# Nanobody design against ribosomal protein S18-alanine N-acetyltransferase

The target is ribosomal protein S18-alanine N-acetyltransferase from an unclassified Polynucleobacter.

Target sequence: MSMQLADLDAVLAIESESHIHPWTRGNFSDSLAAAHWAYCIRPNLDQGKETPGTFLDSHALWAYCILYPAVDELHLLNITVAPKLRKLGLGARIMEAIEGVAAQQKMPRIILEVRATNEPAYALYKKLGYEQIGTRKGYYPANPETGTREDAIVMAKSIKLES

Starting nanobody, numbered sequentially along the chain: EVKLVESGGGLVQPGGSLRLSCAASGSISNLDIMGWYRQTPGKQRDLVADISTQKSTRYGDSVKGRFTISRDNTKNTVYLQMNSLKPEDTAVYYCYGLSIFSGVYWGQGTQVTVSS

Modelled complex:
Amino acid sequence: MSMQLADLDAVLAIESESHIHPWTRGNFSDSLAAAHWAYCIRPNLDQGKETPGTFLDSHALWAYCILYPAVDELHLLNITVAPKLRKLGLGARIMEAIEGVAAQQKMPRIILEVRATNEPAYALYKKLGYEQIGTRKGYYPANPETGTREDAIVMAKSIKLES
Amino acid sequence: EVKLVESGGGLVQPGGSLRLSCAASGSISNLDIMGWYRQTPGKQRDLVADISTQKSTRYGDSVKGRFTISRDNTKNTVYLQMNSLKPEDTAVYYCYGLSIFSGVYWGQGTQVTVSS
């Protein structure tokens, strides 16, 4: 579902639990105003009277992502999965779905930034075939534990285009 | 309106096999991920298996090596071959689909019972 301003309370609740320097409400609303591709992944409960189990029902917002479509590359600006759902490997599934979008839209490349110290995310992107193409020094605000700004690893993956 | 239509459940003896299928019908043209969760009464749903449009698969630990998921993208249909079935595989099996654009969909559930 396309993200709307009405979604931002749920998005910010997950964002604040998920990141050292979470995006602000203003950051999300700016993305919506800039016509970035912003999606919320939710259960579609209207079609079924018998809902999934209580674990899945308690997560009305499963995940969200923010994408910026450039001419020949798709930028992944934010991808976040609700904490209770992270053991389900949804991050990998959502990344594969985004790669499908890039292929369908004839975008031959996805590009993203990740904190050098975010080992789980870096490992996931490597496993999915992303390769480091650069570093942006001091890109992220200071880590509370170290007091120093953190570098971004810039990663990209070439996408096989669909005919 | 999107519907996930499941088939193939039933009663089988231990060591037996079943094949489940699930087809997406209605207005949805693509689901990025399709697969199965299962649930016993009073318990949370557990992942059984799922598969992407690029044929990347995941399996729950308890079914690895016994179950095989496959997908026909042109029919928006997912299949679950369940071999070497055990009594602990008894559950309601729910098909699910995930679309980054339209969210998550659930089938009505099909009962699988493994019993002598």

All structures and effects on binding described here are computational predictions, not measurements.

## CDR3 and the target's nonpolar surface

Against the starting design, which serves as the first template, F101K in CDR3 is predicted to make a better binder. The binder's Phe101 rests against target Tyr39 and Val101 and forms a main-chain hydrogen bond with target Met1. Lysine keeps the bond but gives up the ring's packing. The binder's Ile100 trades target Cys65 for Ile41 and Val101, while framework Trp106 loses target Pro52. The gain may come from the loop settling differently, although the contacts do not single out a cause. F101K enters the template.

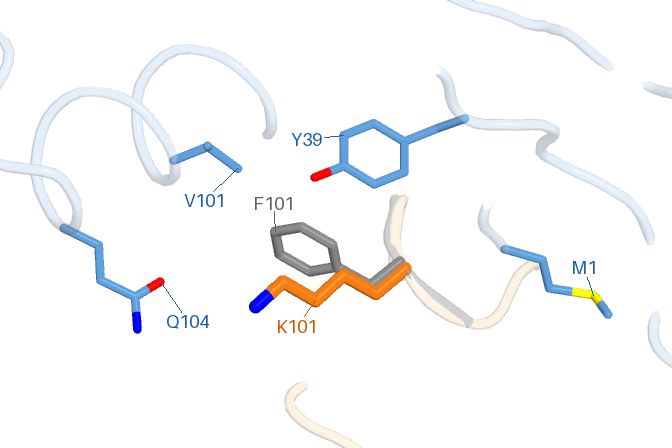
F101K near target Met1, Tyr39, Val101 and Gln104, with the old side chain in gray, the new one in orange and target residues in blue. Here and below, any dashes link polar atoms that lie close in one sampled model; a bond that most other predictions lack is treated as absent in the text.

If I100R is introduced into the same loop, binding is expected to weaken sharply. The binder's Ile100 lies against target Tyr39, Ile41 and Val101, with a backbone hydrogen bond to Met1. The arginine candidate has no reliable docked structure, probably because this largely nonpolar patch cannot compensate a buried charge. Isoleucine stays.

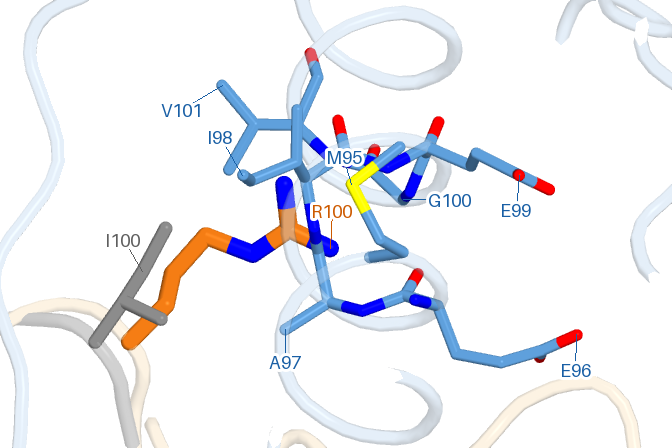
I100R overlaid on the template's pose, beside the target segment from Met95 to Val101.

The L98W candidate, also in CDR3, is set against the template, and its predicted binding is inferior. The binder's Leu98 only grazes target Leu90, Ile94 and Ala97, whereas tryptophan presses on Ile41, Arg93, Ile94 and Ala97. Binder Asp50 and Ser56 gain hydrogen bonds to target Arg93, though Asp50 no longer packs against it. Binder Ile100 picks up target Ala97 but loses Ile41 and Val101. The large ring appears to win its contacts at this neighbor's expense, and it is not kept.

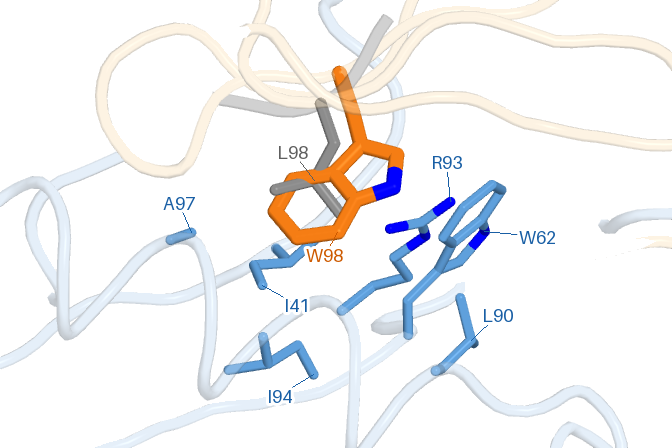
L98W among target Ile41, Trp62, Leu90, Arg93, Ile94 and Ala97.

Relative to the template, L98D is predicted to give a far poorer binder. No dependable pose emerges. Although the binder's Leu98 makes only light contact, the target residues it faces are nonpolar, and a carboxylate there would probably shed water without finding a partner. Leucine remains in place.

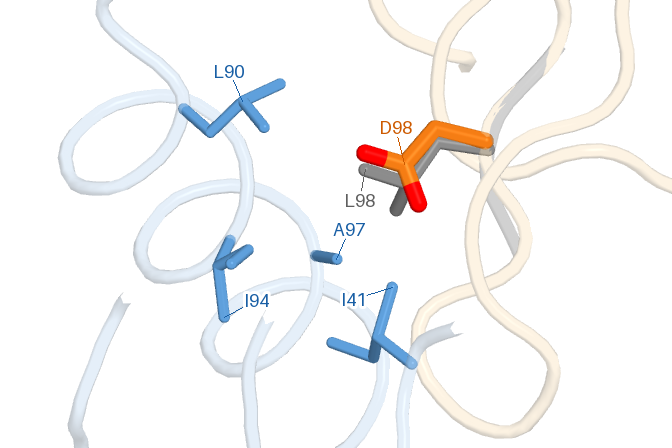
L98D overlaid on the template's pose, near target Ile41, Leu90, Ile94 and Ala97.

## CDR1 and the flank of CDR3

With D32E in CDR1, binding is predicted to improve. The binder's Asp32 touches Ala97 on a target helix, and glutamate, one methylene longer, also reaches target Val101 on the next turn. Binder Ile100 gains target Ala97 while losing Ile41 and its backbone bond to Met1. The charge is the same, so the benefit plausibly comes from longer reach along the helix. D32E joins F101K in the template.

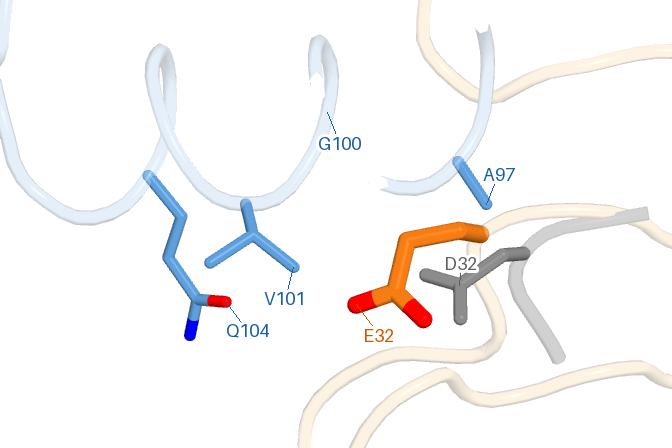
D32E beside target Ala97, Gly100, Val101 and Gln104.

When the CDR3 candidate V104I is compared with this template, its modelled binding is weaker. The binder's Val104 hydrogen-bonds through its backbone to target Arg42 and Asn44 and leans on Trp62. Isoleucine preserves all of this and adds target Ile41. The contacts do not explain the loss, though the extra carbon may crowd a snug site. Valine is retained.

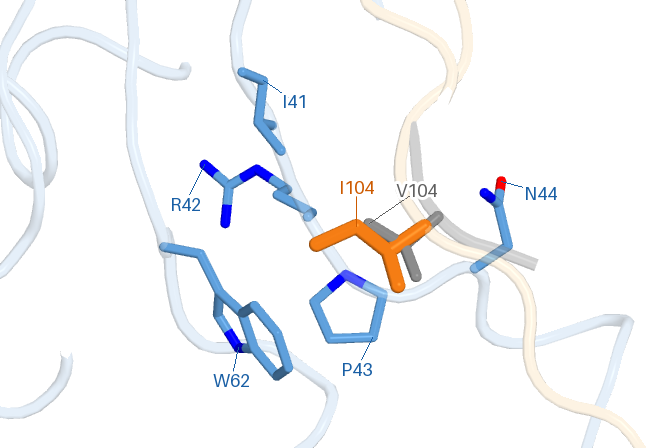
V104I next to target Ile41, Arg42, Pro43, Asn44 and Trp62.

Against the template, E32Y is predicted to leave the nanobody a much poorer binder. The binder's Glu32 lies along target Ala97 and Val101, but with tyrosine the complex cannot be modelled with confidence. A broad, rigid ring may not fit where a slender, flexible chain does, and the negative charge is also gone. The change is dropped.

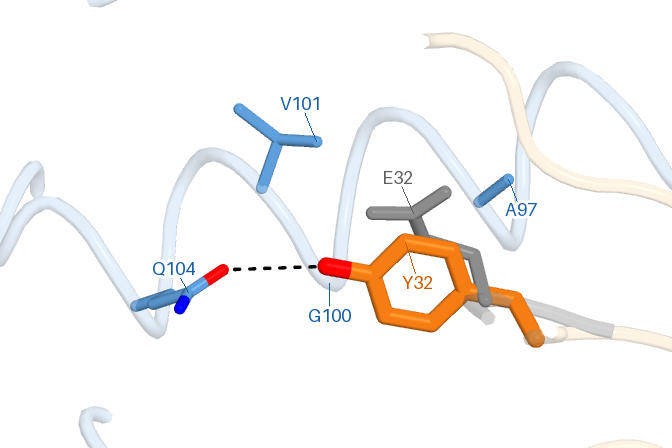
E32Y near target Ala97, Gly100, Val101 and Gln104.

## Polar contacts of CDR2 and CDR3

If D50S is introduced into CDR2, predicted binding falls steeply. The binder's Asp50 forms a salt bridge with target Arg93, which neutral serine cannot reproduce, and the candidate has no trustworthy pose. This suggests that the charge pair helps hold the nanobody in position. Asp50 stays.

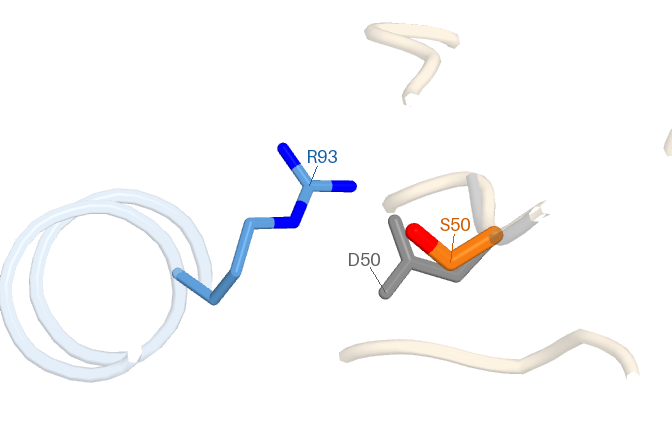
D50S overlaid on the template's pose, opposite target Arg93.

Set against the template, the CDR3 candidate S102N is about equal in predicted binding. Serine and asparagine at this binder position both make a backbone-mediated hydrogen bond to target Asn44. The interaction seems indifferent to which small polar side chain is present, and the template keeps serine.

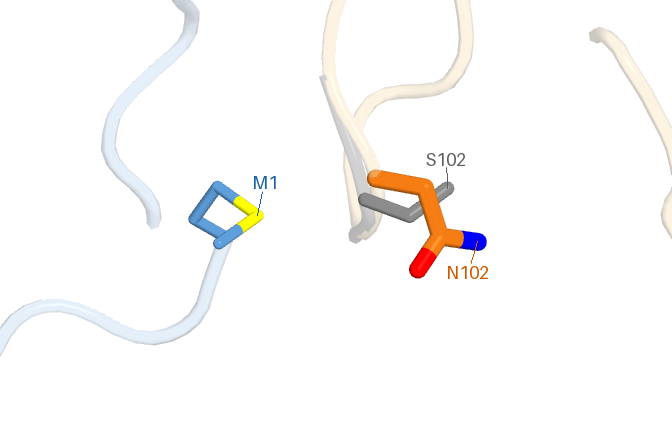
S102N near target Met1.

S56A in CDR2 is predicted to leave the binder essentially unchanged. The binder's Ser56 hydrogen-bonds to target Glu96 and, through a backbone contact, to Arg93. Alanine loses these bonds and only brushes Glu96, while framework Leu47 comes against target Arg93. The bonds may be worth little because water can replace them, or the new packing may offset their loss. The change is not adopted.

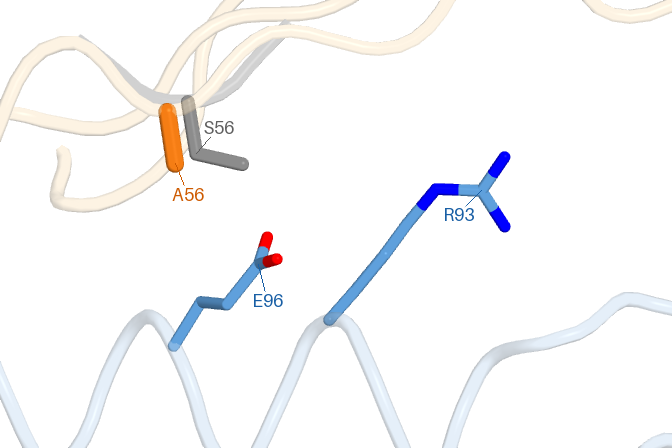
S56A beside target Arg93 and Glu96.

If K101P is made in CDR3, binding is expected to weaken. In the current template the binder's Lys101 touches target Tyr39 and shares a main-chain hydrogen bond with Met1. Proline keeps the bond but loses Tyr39, and binder Arg58 gains a hydrogen bond to the backbone of target Gly89. Since the original phenylalanine also touched Tyr39, that contact alone cannot account for the preference for lysine. Its flexibility may suit the loop better than either ring, and it is kept.

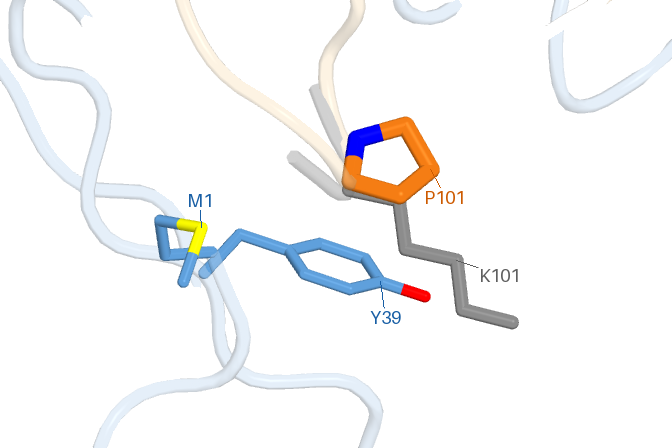
K101P near target Met1 and Tyr39.

The D50R candidate is far inferior to the template in predicted binding. It replaces the acidic partner of target Arg93 with another positive charge, close to where the binder already places Arg58, and no credible complex results. Repulsion may contribute, but the serine result suggests that losing the salt bridge is enough. Asp50 is again retained.

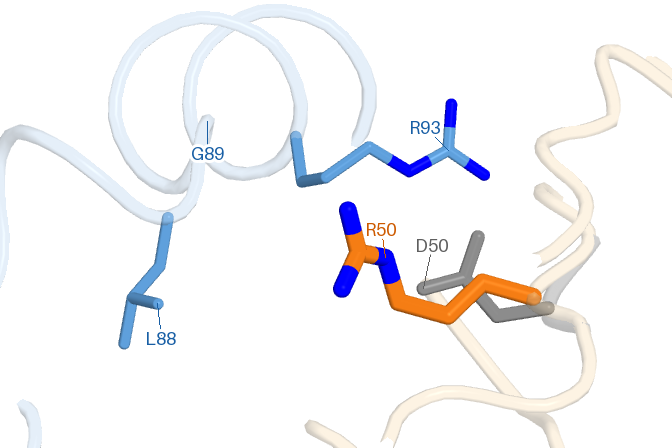
D50R overlaid on the template's pose, near target Leu88, Gly89 and Arg93.

## CDR3 beside the target's N-terminus

Against the template, G103R is predicted to make a far poorer binder. The binder's Gly103 sits lightly against target Met1, Arg42 and Asn44, and the arginine candidate cannot be placed with confidence. The long side chain may lack room, and its charge would lie near target Arg42. Glycine stays.

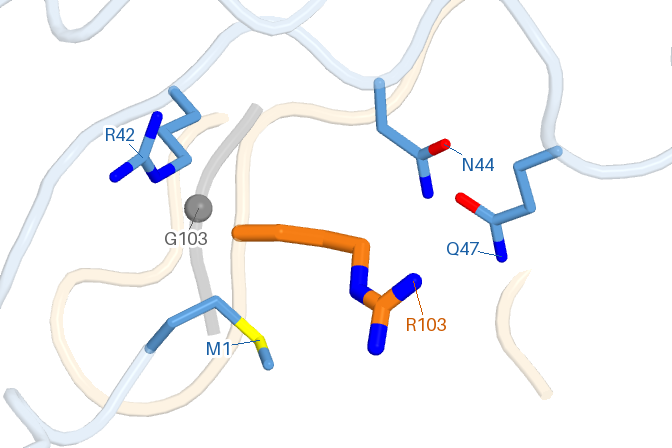
G103R near target Met1, Arg42, Asn44 and Gln47.

With G103Y, modelled binding declines. Tyrosine packs against target Met1, Arg42, Pro43 and Asn44, but the loop's other contacts rearrange. The backbone bond to Met1 passes from binder Lys101 to Ile100 and Ser102, Ser102 loses its bond to target Asn44, and Ile100 leaves target Val101. Binder Arg58 also gains a bond to the backbone of target Gly89. The added packing apparently does not repay the disturbance, and the change is discarded.

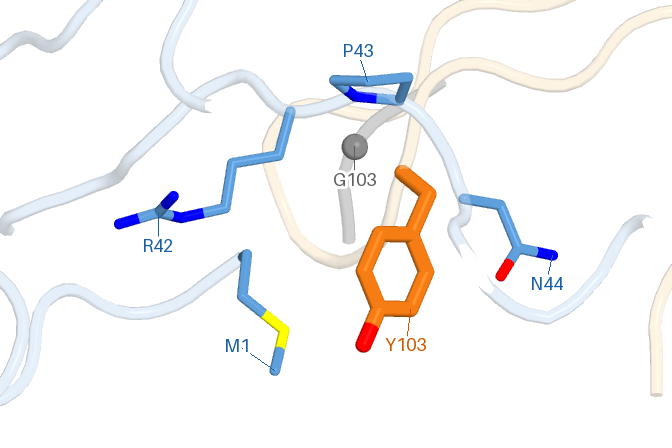
G103Y against target Met1, Arg42, Pro43 and Asn44.

The G103I candidate is compared with the same template, and its predicted binding is much worse. Isoleucine contacts target Met1 and Asn44. Binder Ile100 and Ser102 again form backbone bonds to Met1, and Ser102 again loses Asn44. Charged, aromatic and branched replacements all fare worse, which suggests that the loop needs the small size or backbone freedom of the glycine it retains.

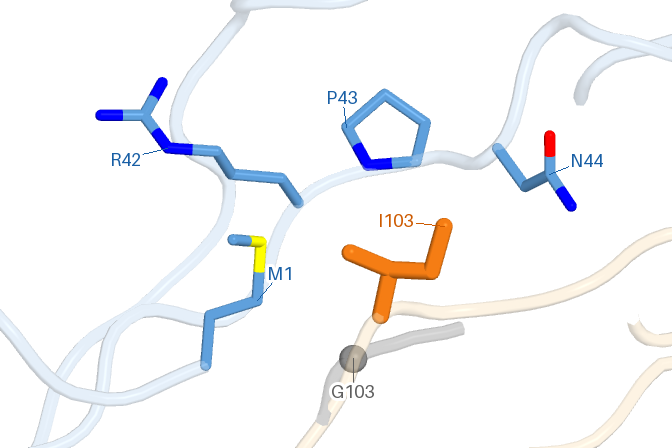
G103I beside target Met1, Arg42, Pro43 and Asn44.

## CDR1 and CDR2 along the target helix

Relative to the template, E32S is predicted to produce a much poorer binder. Serine still touches target Ala97 but, unlike glutamate, falls short of Val101. Binder Ile100 loses target Ala97 and Ile98 while regaining Ile41 and its bond to Met1, and framework Tyr37 bonds to the backbone of target Leu88. Together with the aspartate and tyrosine results, this points to a need for length without bulk. Charge may also matter, although no salt bridge is seen. Glu32 stays.

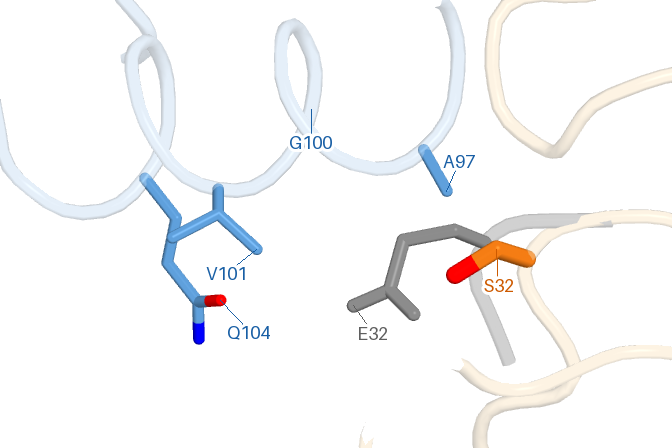
E32S near target Ala97, Gly100, Val101 and Gln104.

If N30R is introduced into CDR1, binding is predicted to strengthen. The binder's Asn30 makes only glancing contact with target Gln104. Arginine lies against Gln104 and extends to a salt bridge with Glu162 near the target's C-terminus. No other contacts shift, so these additions are the likely source of the gain. N30R enters the template.

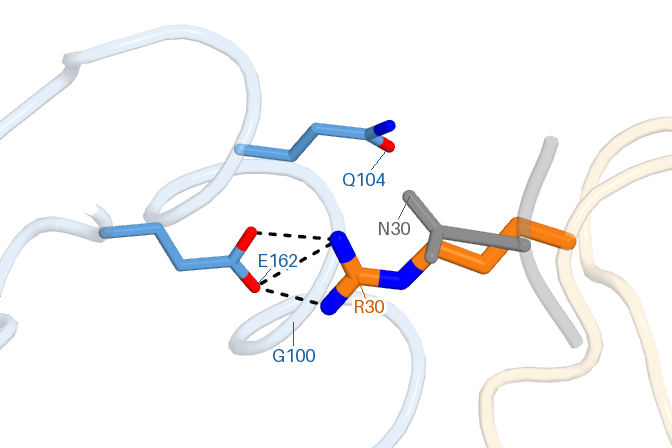
N30R with target Gly100, Gln104 and Glu162.

Set against the updated template, the CDR2 candidate T57P is indistinguishable in predicted binding. Neither threonine nor proline makes lasting contact with the target, and the loop appears to tolerate the stiffer backbone. Threonine is kept.

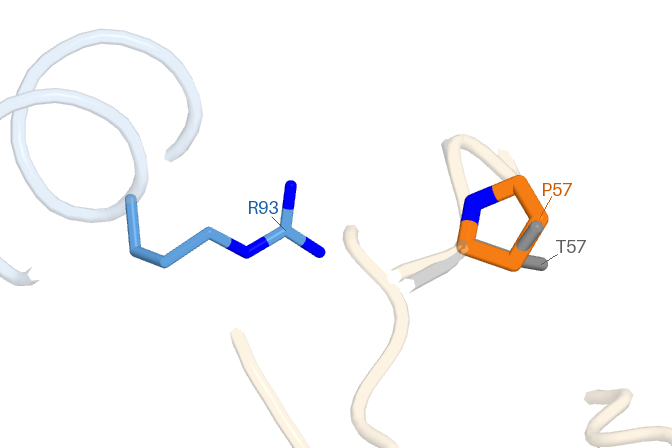
T57P in the vicinity of target Arg93.

## What the target wants from a binder

The best design combines F101K, D32E and N30R. It is predicted to bind far better than the starting nanobody, with a confidently modelled interface.

Final sequence: EVKLVESGGGLVQPGGSLRLSCAASGSISRLEIMGWYRQTPGKQRDLVADISTQKSTRYGDSVKGRFTISRDNTKNTVYLQMNSLKPEDTAVYYCYGLSIKSGVYWGQGTQVTVSS

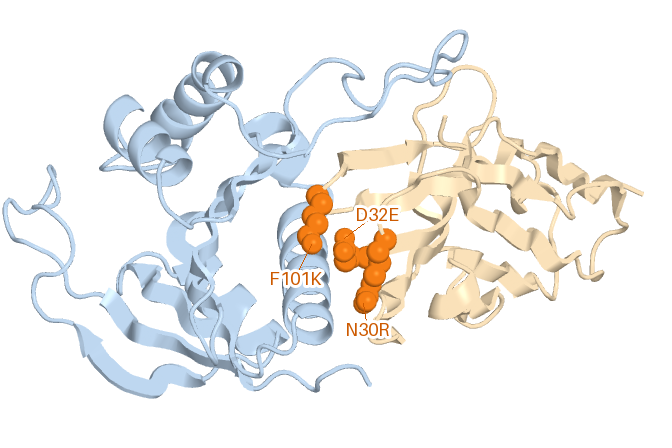
The whole final complex, with the target in pale blue, the binder in pale orange and the side chains that differ from the start as orange spheres.

The predictions favor a binder that meets the target's charges at both ends of the helical contact, with Asp50 paired to target Arg93 and Arg30 reaching target Glu162. Between them, a slender glutamate at binder position 32 spans target Ala97 and Val101. The nonpolar patch of target Tyr39, Ala97, Ile98 and Val101 is served by the binder's Ile100, with a medium-sized aliphatic residue, Leu98, alongside.

In the rest of CDR3, the predictions favor flexible lysine at 101, glycine at 103 and valine at 104, an arrangement that keeps backbone bonds to target Met1, Arg42 and Asn44. Binder positions 56, 57 and 102 tolerate the changes tried without benefiting from them.

The predictions argue against charges at binder positions 98 and 100, loss of the acid at 50, a short or aromatic residue at 32, proline at 101 and extra bulk at 98, 103 or 104. Added contact appears to help where a side chain extends into available space, but enlarging these CDR3 residues lowers predicted binding even when they touch more of the target.